# Antibody substitutions against a Halomonas DUF1654 protein

The target is a DUF1654 domain-containing protein from Halomonas.

Target sequence: MDQHTPTSYEQLGRRVQQQLAAATRRQQYQLTLAPWPDDDPADWERLLEEFETHGNVDITRLETGEVLIRWNPAEAVCR

Starting Fv, with heavy (HC) and light (LC) chains each numbered sequentially: VH: EVQLLESGGGLVQPGGSLRLSCAASGFTFSKYGMSWVRQAPGKGLEWVSAILSRGDSIYYADSVKGRFTISRDNSKNTLYLQMNSLRAEDTAVYYCAKFSFLMGSDEFWGQGTLVTVSS VL: DIVMTQSPDSLAVSLGERATINCKSSQSLSDDNGEADWLAWYQQKPGQPPKLLIYWASIRASGVPDRFSGSGSGTDFTLTISSLQAEDVAVYYCQQSFDSPWTFGQGTKVEIK

Computed backbone of the complex, before any changes:
């Protein structure tokens, strides 16, 4: 199986997606997240910007540098 | 509203080339991954290729690797598929789709463009 | 490549009855922690492009009626239509997004009996 090495953005994205999917399976539709110390800040901002384009996603930036992400899976984006 | 419009399909001889385009609107194109999925007449769906939002990660199905090239121009909100060395088995409707990181799936699909590879 | 196998290939169901479509993967689609499954379901009505129904194995996409539900984990997944409507006549596909290439099942055609 030929696969390229995942970029730092892809690794970050998969990690966050796993956290959101796990929360949704538990019927939790919000999480507070922060980048890990080794995450590239540019990758983190890229990911948040992509999520913000979804109409059912609300991101609140906290004073701690964390973000609160709220979503409604029944309202997936068509905007 | 999200809109994806494929173009560039047509009739081509085996060994020939075509370039497909997908014009996107209604969302911030530069923030999303995109994919191509094809469907041979009367057959099922086959994933072909994907490209992340900045063009920095690119994936191909084994059946097209080395022959097809996916690319994007974020300044023009356009996705491309360059298809070279075409074969009869490449005959299909080609859909472009908006990949969502939030969903891990192809959230929205275009109407498709038909590529026919025949002598 | 991860092979996705659907069953049955076709299914005829009376209006208002339950339709059940199975999808089996050649390897687990669960993440390392077993908390997420990278499986989606799509509906393709005649003459139309596919439409996303379910993602993460069990979560309905926006605008999808609640008669559609997804279940399962690991290698065995199910799409259920609890009360079939006339507009549900379509071909249904599962797709894994666990590992590239992101392969589809062969499809299951659902018809009115």
């Amino acid at each position: 199986m030929d696969q390229h090495t995942p970029t730092s953005y892809e690794q970050l994205g998969r990690r966050v997606q796993q956290q959101l999917a796990a929360a949704t399976r538990r019927q939790q539709y919000q999480l507070t997240l922060a980048p890990w110390p080794d995450d590239d800040p540019a990758d983190w901002e890229r990911l948040l910007e992509e999520f913000e384009t979804h109409g059912n996603v609300d991101i609140t930036r906290l004073e701690t540098g964390e973000v609160l992400i709220r979503w409604n899976p029944a309202e997936a984006v068509c905007r | 509203e999200v809109q994806l419009l494929e173009s560039g399909g047509g009739l081509v001889q085996p060994g020939g080339s075509l370039r497909l385009s997908c014009a996107a609107s209604g969302f911030t194109f530069s923030k999303y991954g995109m994919s191509w999925v094809r469907q041979a007449p009367g057959k099922g769906l086959e994933w072909v290729s994907a490209i992340l939002s900045r063009g920095d990660s690119i994936y191909y199905a084994d059946s097209v690797k080395g022959r097809f090239t996916i690319s994007r121009d974020n300044s023009k909100n356009t996705l491309y598929l360059q298809m070279n060395s075409l074969r009869a088995e490449d005959t299909a409707v080609y859909y472009c789709a908006k990949f969502s990181f939030l969903m891990g799936s192809d959230e929205f699909w275009g109407q498709g463009t038909l590529v026919t590879v025949s002598s | 490549d991860i092979v996705m196998t659907q069953s049955p290939d076709s299914l005829a169901v009376s209006l208002g009855e339950r339709a059940t479509i199975n999808c089996k993967s050649s390897q687990s689609l669960s993440d390392d922690n077993g908390e997420a499954d990278w499986l989606a379901w799509y509906q393709q009505k005649p003459g139309q492009p596919p439409k996303l129904l379910i993602y993460w194995a069990s979560i309905r996409a926006s605008g999808v009626p609640d008669r559609f539900s997804g279940s399962g984990s690991g290698t065995d997944f199910t799409l259920t239509i609890s009360s079939l409507q006339a507009e549900d006549v379509a071909v249904y596909y599962c797709q894994q997004s666990f590992d590239s290439p992101w392969t589809f099942g062969q499809g299951t055609k659902v018809e009115i009996k």

All structures and binding outcomes here are computed predictions, not measurements.

## HC K31H and HC L102R

HC K31 in CDR-H1 rests against target E49 and T53, and HC L102 in CDR-H3 against target F51 and H54. With both substitutions, the binder is predicted to hold the target less firmly. No reliable pose emerges. Arginine may be a poor fit beside the nonpolar F51, though the histidine could also be responsible. The starting design remains the current lead.

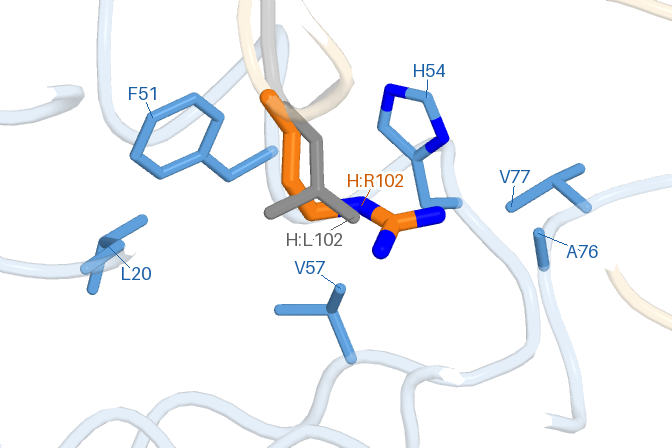
HC L102R laid onto the earlier pose near target F51 and H54, with the old side chain gray, the new one orange and target residues blue. Dashes in these pictures mark polar contacts in a single prediction; the text follows the consensus of the predictions, so the two can differ.

## HC I58F and LC R60Y

HC I58 in CDR-H2 only grazes target H4, as LC R60 in CDR-L2 does target P73 and A74. If both become aromatic, modelled binding weakens. The complex cannot be placed with confidence, and such marginal contacts do not explain why. Neither substitution is kept.

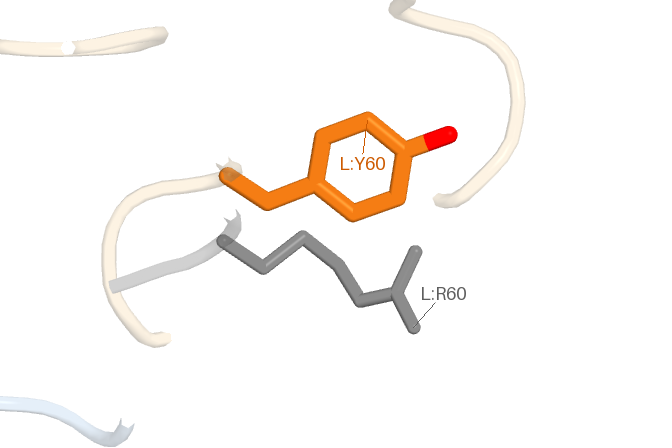
LC R60Y, with no target residue close enough to draw.

## LC W56M

LC W56 in CDR-L2 lies against target L20 and A21. Methionine takes its place, and the predicted outcome is essentially no change. It reaches the same residues, suggesting that this nonpolar patch accepts a flexible hydrophobe as well as a ring. Elsewhere, gains around CDR-H3 accompany losses in CDR-L1. The current lead keeps tryptophan.

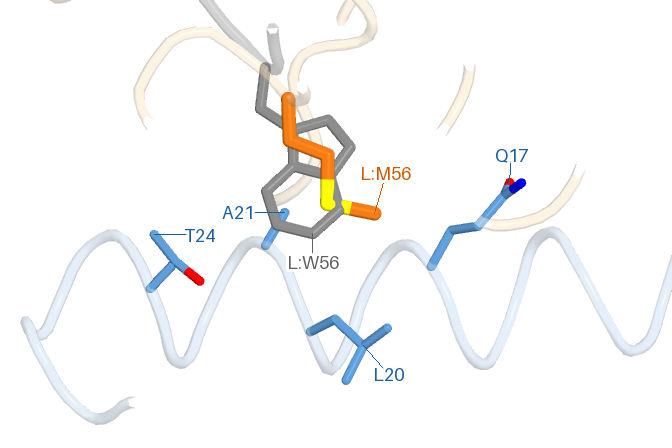
LC W56M beside target Q17, L20, A21 and T24.

## HC K31N and LC I59T

HC K31 touches target E49 and T53, while LC I59 in CDR-L2 touches target T24 and P73. Introducing the pair raises predicted binding. HC N31 retains E49, LC T59 retains T24, and HC Y32 gains contact with target E50. Smaller polar residues may let the loops settle better, but their contributions cannot be separated. This variant becomes the current lead.

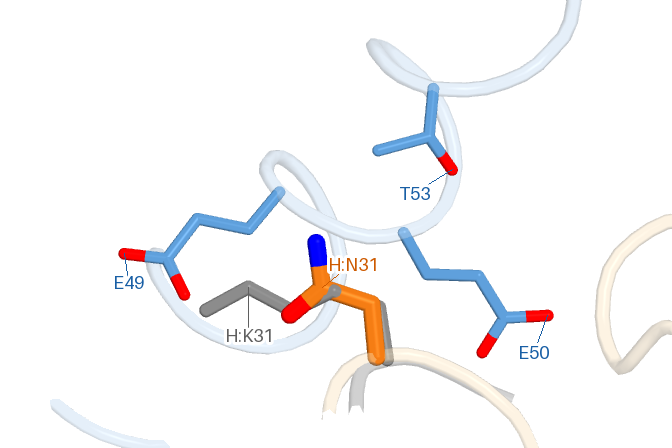
HC K31N beside target E49, E50 and T53.

## HC S53A and LC D37Q

HC S53 in CDR-H2 hydrogen-bonds to target R46, and LC D37 in CDR-L1 forms a salt bridge with target R25. The pair is expected to weaken binding greatly. Modelling finds no dependable pose. Alanine lacks the hydroxyl and glutamine the charge, so weakening the hold on either arginine could account for this. Both are dropped.

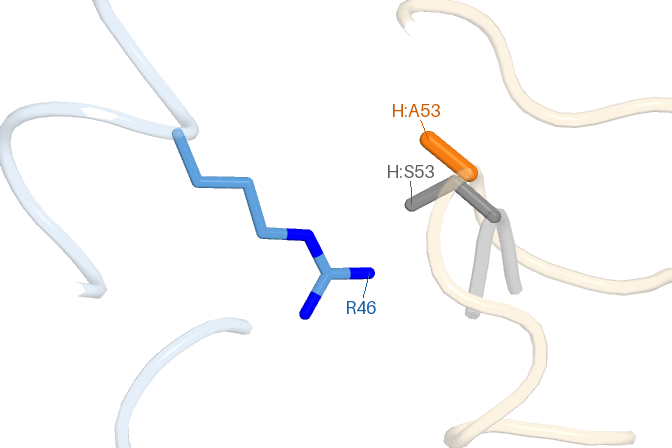
HC S53A beside target R46.

## HC L102I and LC W38Y

HC L102 contacts target F51 and H54, and its backbone bonds to target E50. LC W38 in CDR-L1 lies along target R14, Q17 and Q18. With these substitutions, the modelled binder holds the target more firmly.

HC I102 keeps the backbone bond and nestles against target L47, E50 and F51. LC Y38 gives up Q18 but adds a hydrogen bond to R14. A better hydrophobic fit, the new bond or both may be responsible. Both enter the current lead.

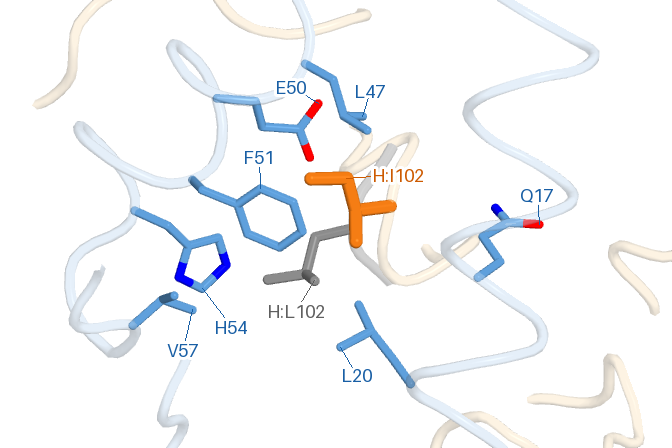
HC L102I among target L47, E50, F51 and H54.

## HC Y32R and HC S53K

HC Y32 in CDR-H1 touches and hydrogen-bonds to target E50, T53 and H54, while HC S53 bonds to target R46. If both become basic, predicted binding falls sharply. No credible pose remains. Lysine plausibly repels R46, and the arginine's own effect is unknown. The current lead stands.

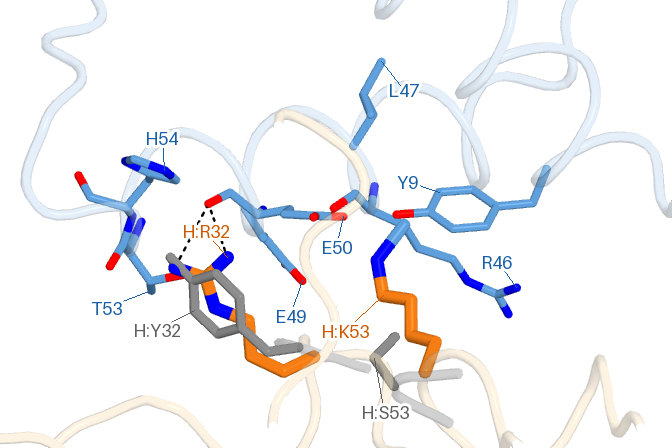
HC Y32R and HC S53K near target R46, E50, T53 and H54.

## HC Y32L

HC Y32, with its hydrogen bonds to target E50, T53 and H54, now changes alone. The computed outcome is an improvement in binding. Leucine makes none of those bonds but stays against E50 and T53. HC F27 and HC N31 gain contact with T53, while some contacts with target Y9 disappear. A smaller hydrophobe apparently lets this loop fit better, making the tyrosine's bonds dispensable. The substitution is carried forward.

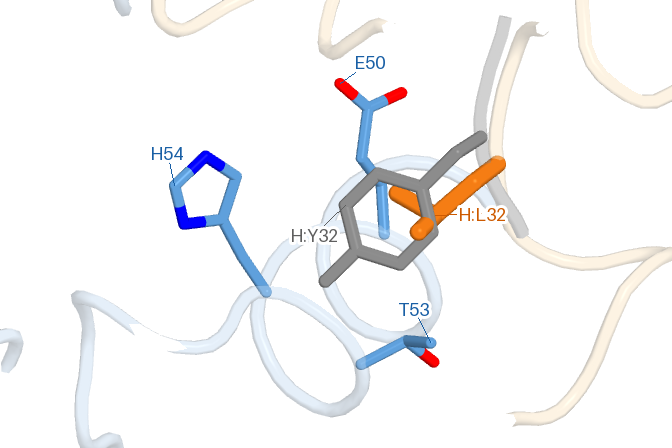
HC Y32L beside target E50, T53 and H54.

## HC N31Q and HC S57R

HC N31 touches target E49 and hydrogen-bonds to target T53, and HC S57 in CDR-H2 bonds to target E10. Introducing the two longer residues lowers predicted binding substantially. Yet HC Q31 keeps the T53 bond and HC R57 forms a salt bridge with E10, while the backbone of LC G34 loses its bond to target R25. Extra length may displace the binder, but the contacts do not explain so large a decline. Neither is retained.

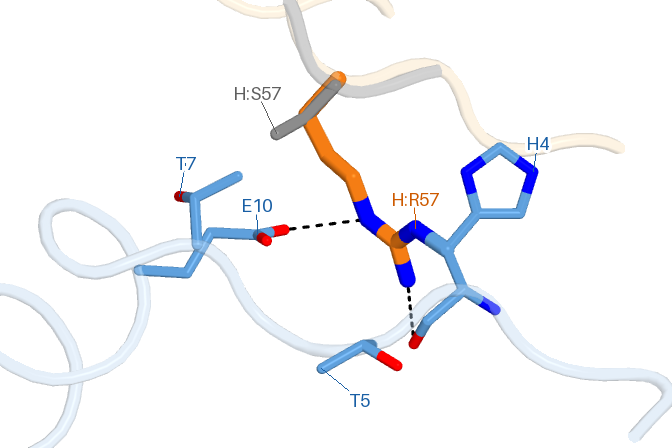
HC S57R near target H4, T5, T7 and E10.

## HC L52W and LC D37Y

HC L52 in CDR-H2 sits just within reach of target Y9, E10 and R46, and LC D37 pairs with target R25. These substitutions are expected to weaken binding. HC W52 hydrogen-bonds to E10, but LC Y37 makes no lasting contact, and HC F101 and HC I102 lose their backbone bonds to target E50. The missing salt bridge or crowding by tryptophan could outweigh the gain. The current lead is unchanged.

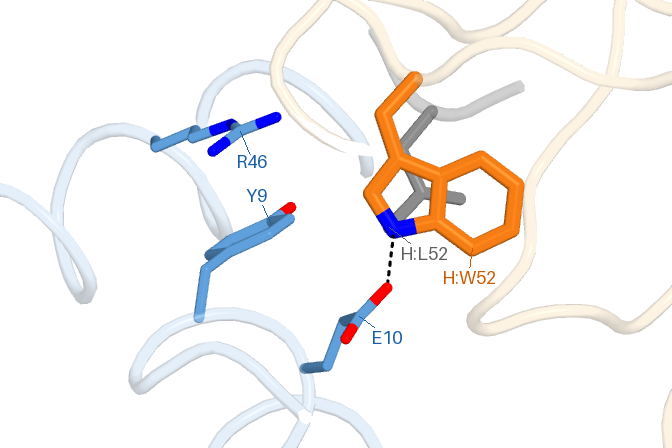
HC L52W beside target Y9, E10 and R46.

## HC N31V and HC S53K

HC N31 contacts target E49 and bonds to target T53, while HC S53 bonds to target R46. With valine and lysine there, the binder is predicted to hold the target far less firmly. Its placement becomes uncertain. Valine cannot make the side-chain bond, and lysine again brings positive charge toward R46, so either may contribute. Both are discarded.

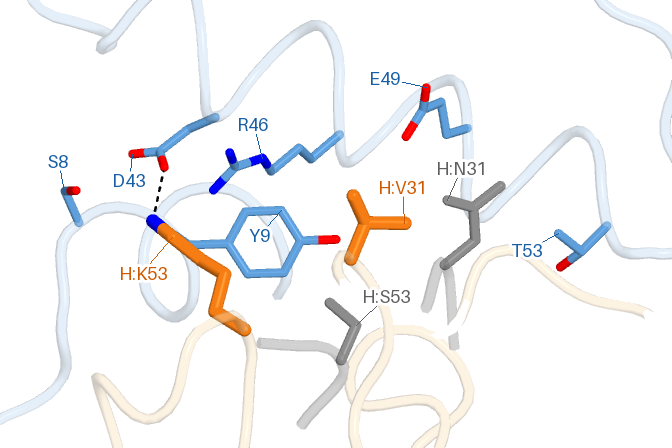
HC N31V and HC S53K near target R46, E49 and T53.

## LC S62P and LC F98I

LC S62 in CDR-L2 hydrogen-bonds to target N56, and the backbone of LC F98 in CDR-L3 bonds to target R14. If both are replaced, modelled binding stays about the same. Proline trades the N56 bonds for simple contact. Isoleucine preserves the R14 bond, probably because it needs only the main chain. The variant is not adopted.

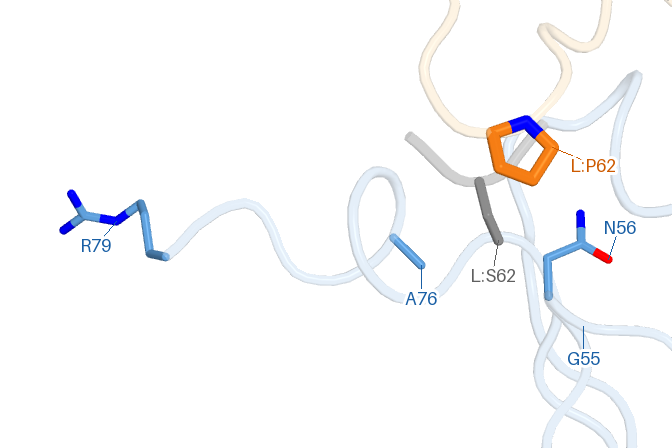
LC S62P near target G55, N56, A76 and R79.

## HC R54Y and HC F101P

HC R54 in CDR-H2 lies against the like-charged target R46. HC F101 in CDR-H3 touches target E10 and G13 and bonds to target E50 through its backbone. Both are changed, and the predicted outcome is a steep decline.

HC Y54 still meets R46, but HC P101 contacts E50 and target F51 without the backbone bond. Proline has no amide hydrogen and restricts the loop, which may outweigh any relief of charge repulsion. Neither is kept.

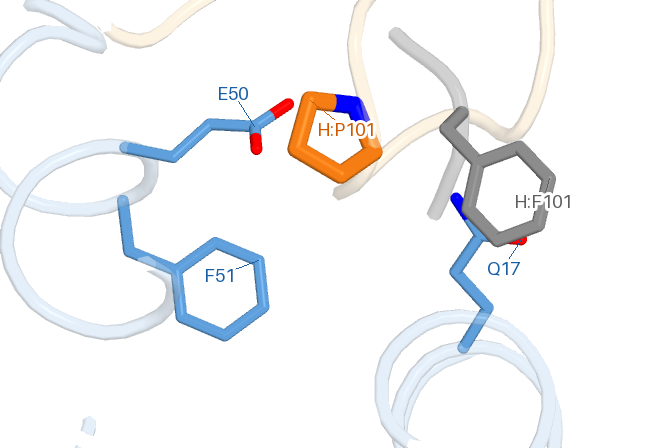
HC F101P near target Q17, E50 and F51, with the old binder laid onto the new pose.

## HC G104P and LC F98Y

HC G104 in CDR-H3 only brushes target Q17, and LC F98 makes its backbone bond to target R14. Introducing proline and tyrosine raises computed binding. Both local contacts are unchanged. Elsewhere, HC N31 gains a bond to the backbone of target E49, framework HC K65 pairs with target D2, and a backbone bond to Q17 shifts from HC I102 to HC F101. Proline may steady the loop, though its effect is not isolated. This becomes the current lead.

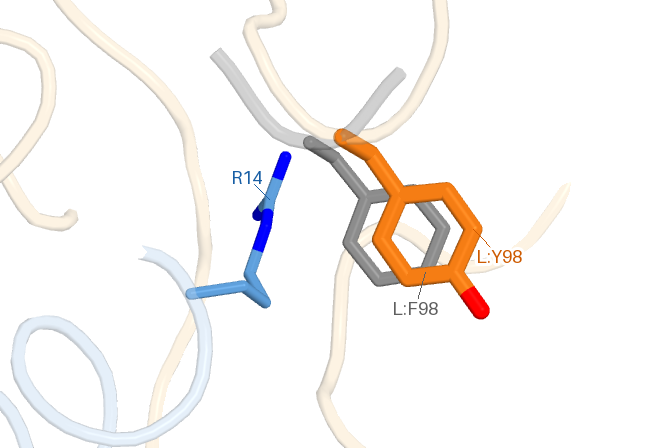
LC F98Y beside target R14.

## HC F101L and LC S100T

HC F101 touches target E10 and G13, with backbone bonds to target Q17 and E50. LC S100 in CDR-L3 has no persistent target contact. The pair is expected to leave binding about as it is. HC L101 keeps both bonds and meets target Y9 and E10, while LC T100 stays uninvolved. The backbone appears to matter more here than the ring. The current lead stays.

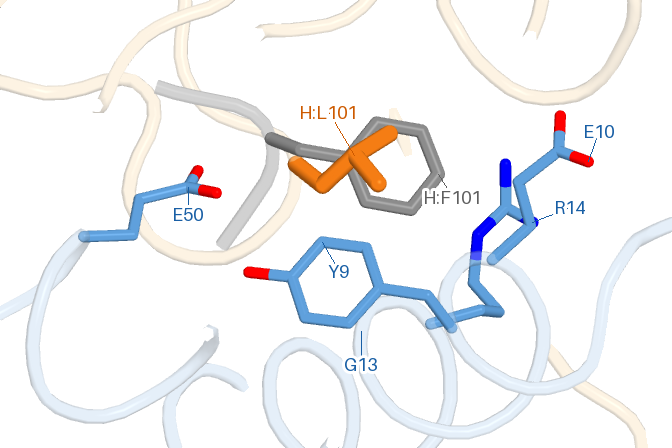
HC F101L among target Y9, E10, G13, R14 and E50.

## What the predictions favor

The best design carries HC K31N, Y32L, L102I and G104P with LC W38Y, I59T and F98Y. Its modelled interface is confident, and its predicted binding is far better than at the start.

Final design: VH: EVQLLESGGGLVQPGGSLRLSCAASGFTFSNLGMSWVRQAPGKGLEWVSAILSRGDSIYYADSVKGRFTISRDNSKNTLYLQMNSLRAEDTAVYYCAKFSFIMPSDEFWGQGTLVTVSS VL: DIVMTQSPDSLAVSLGERATINCKSSQSLSDDNGEADYLAWYQQKPGQPPKLLIYWASTRASGVPDRFSGSGSGTDFTLTISSLQAEDVAVYYCQQSYDSPWTFGQGTKVEIK

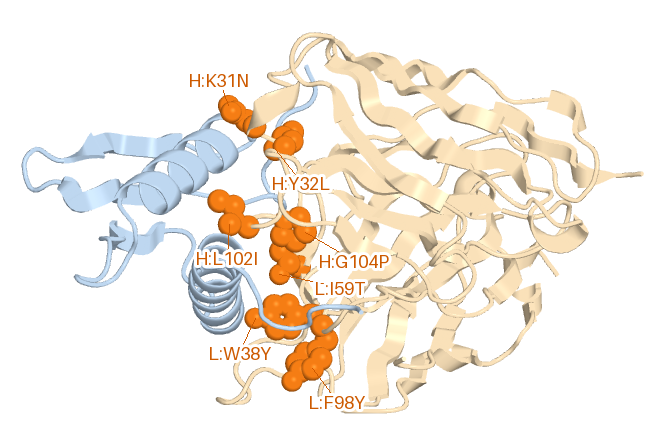
The final complex, with the target pale blue, the binder pale orange and side chains that differ from the start as orange spheres.

Along the target helix bearing R46 to T53, the predictions favor compact side chains: asparagine at HC 31 for E49 and T53, leucine at HC 32 against E50 and T53, and isoleucine at HC 102 against L47 and F51. HC 101 accepts phenylalanine or leucine, with its backbone free to bond to target Q17 and E50.

On the target's other contacted helix, they favor tyrosine at LC 38 beside R14 and Q17, tryptophan or methionine at LC 56 over L20 and A21, and threonine at LC 59 by T24. LC 98 binds target R14 through its backbone and tolerates several side chains.

They also favor keeping HC S53 and the untested HC D56 at target R46, HC S57 at target E10, and LC D37 at target R25. Every variant replacing HC S53 or LC D37 has weaker predicted binding. Lysine at HC 53, arginine at HC 57 or 102, and proline at HC 101 are best avoided, although each appears only alongside a second substitution. Among the improvements, only HC Y32L is tested alone.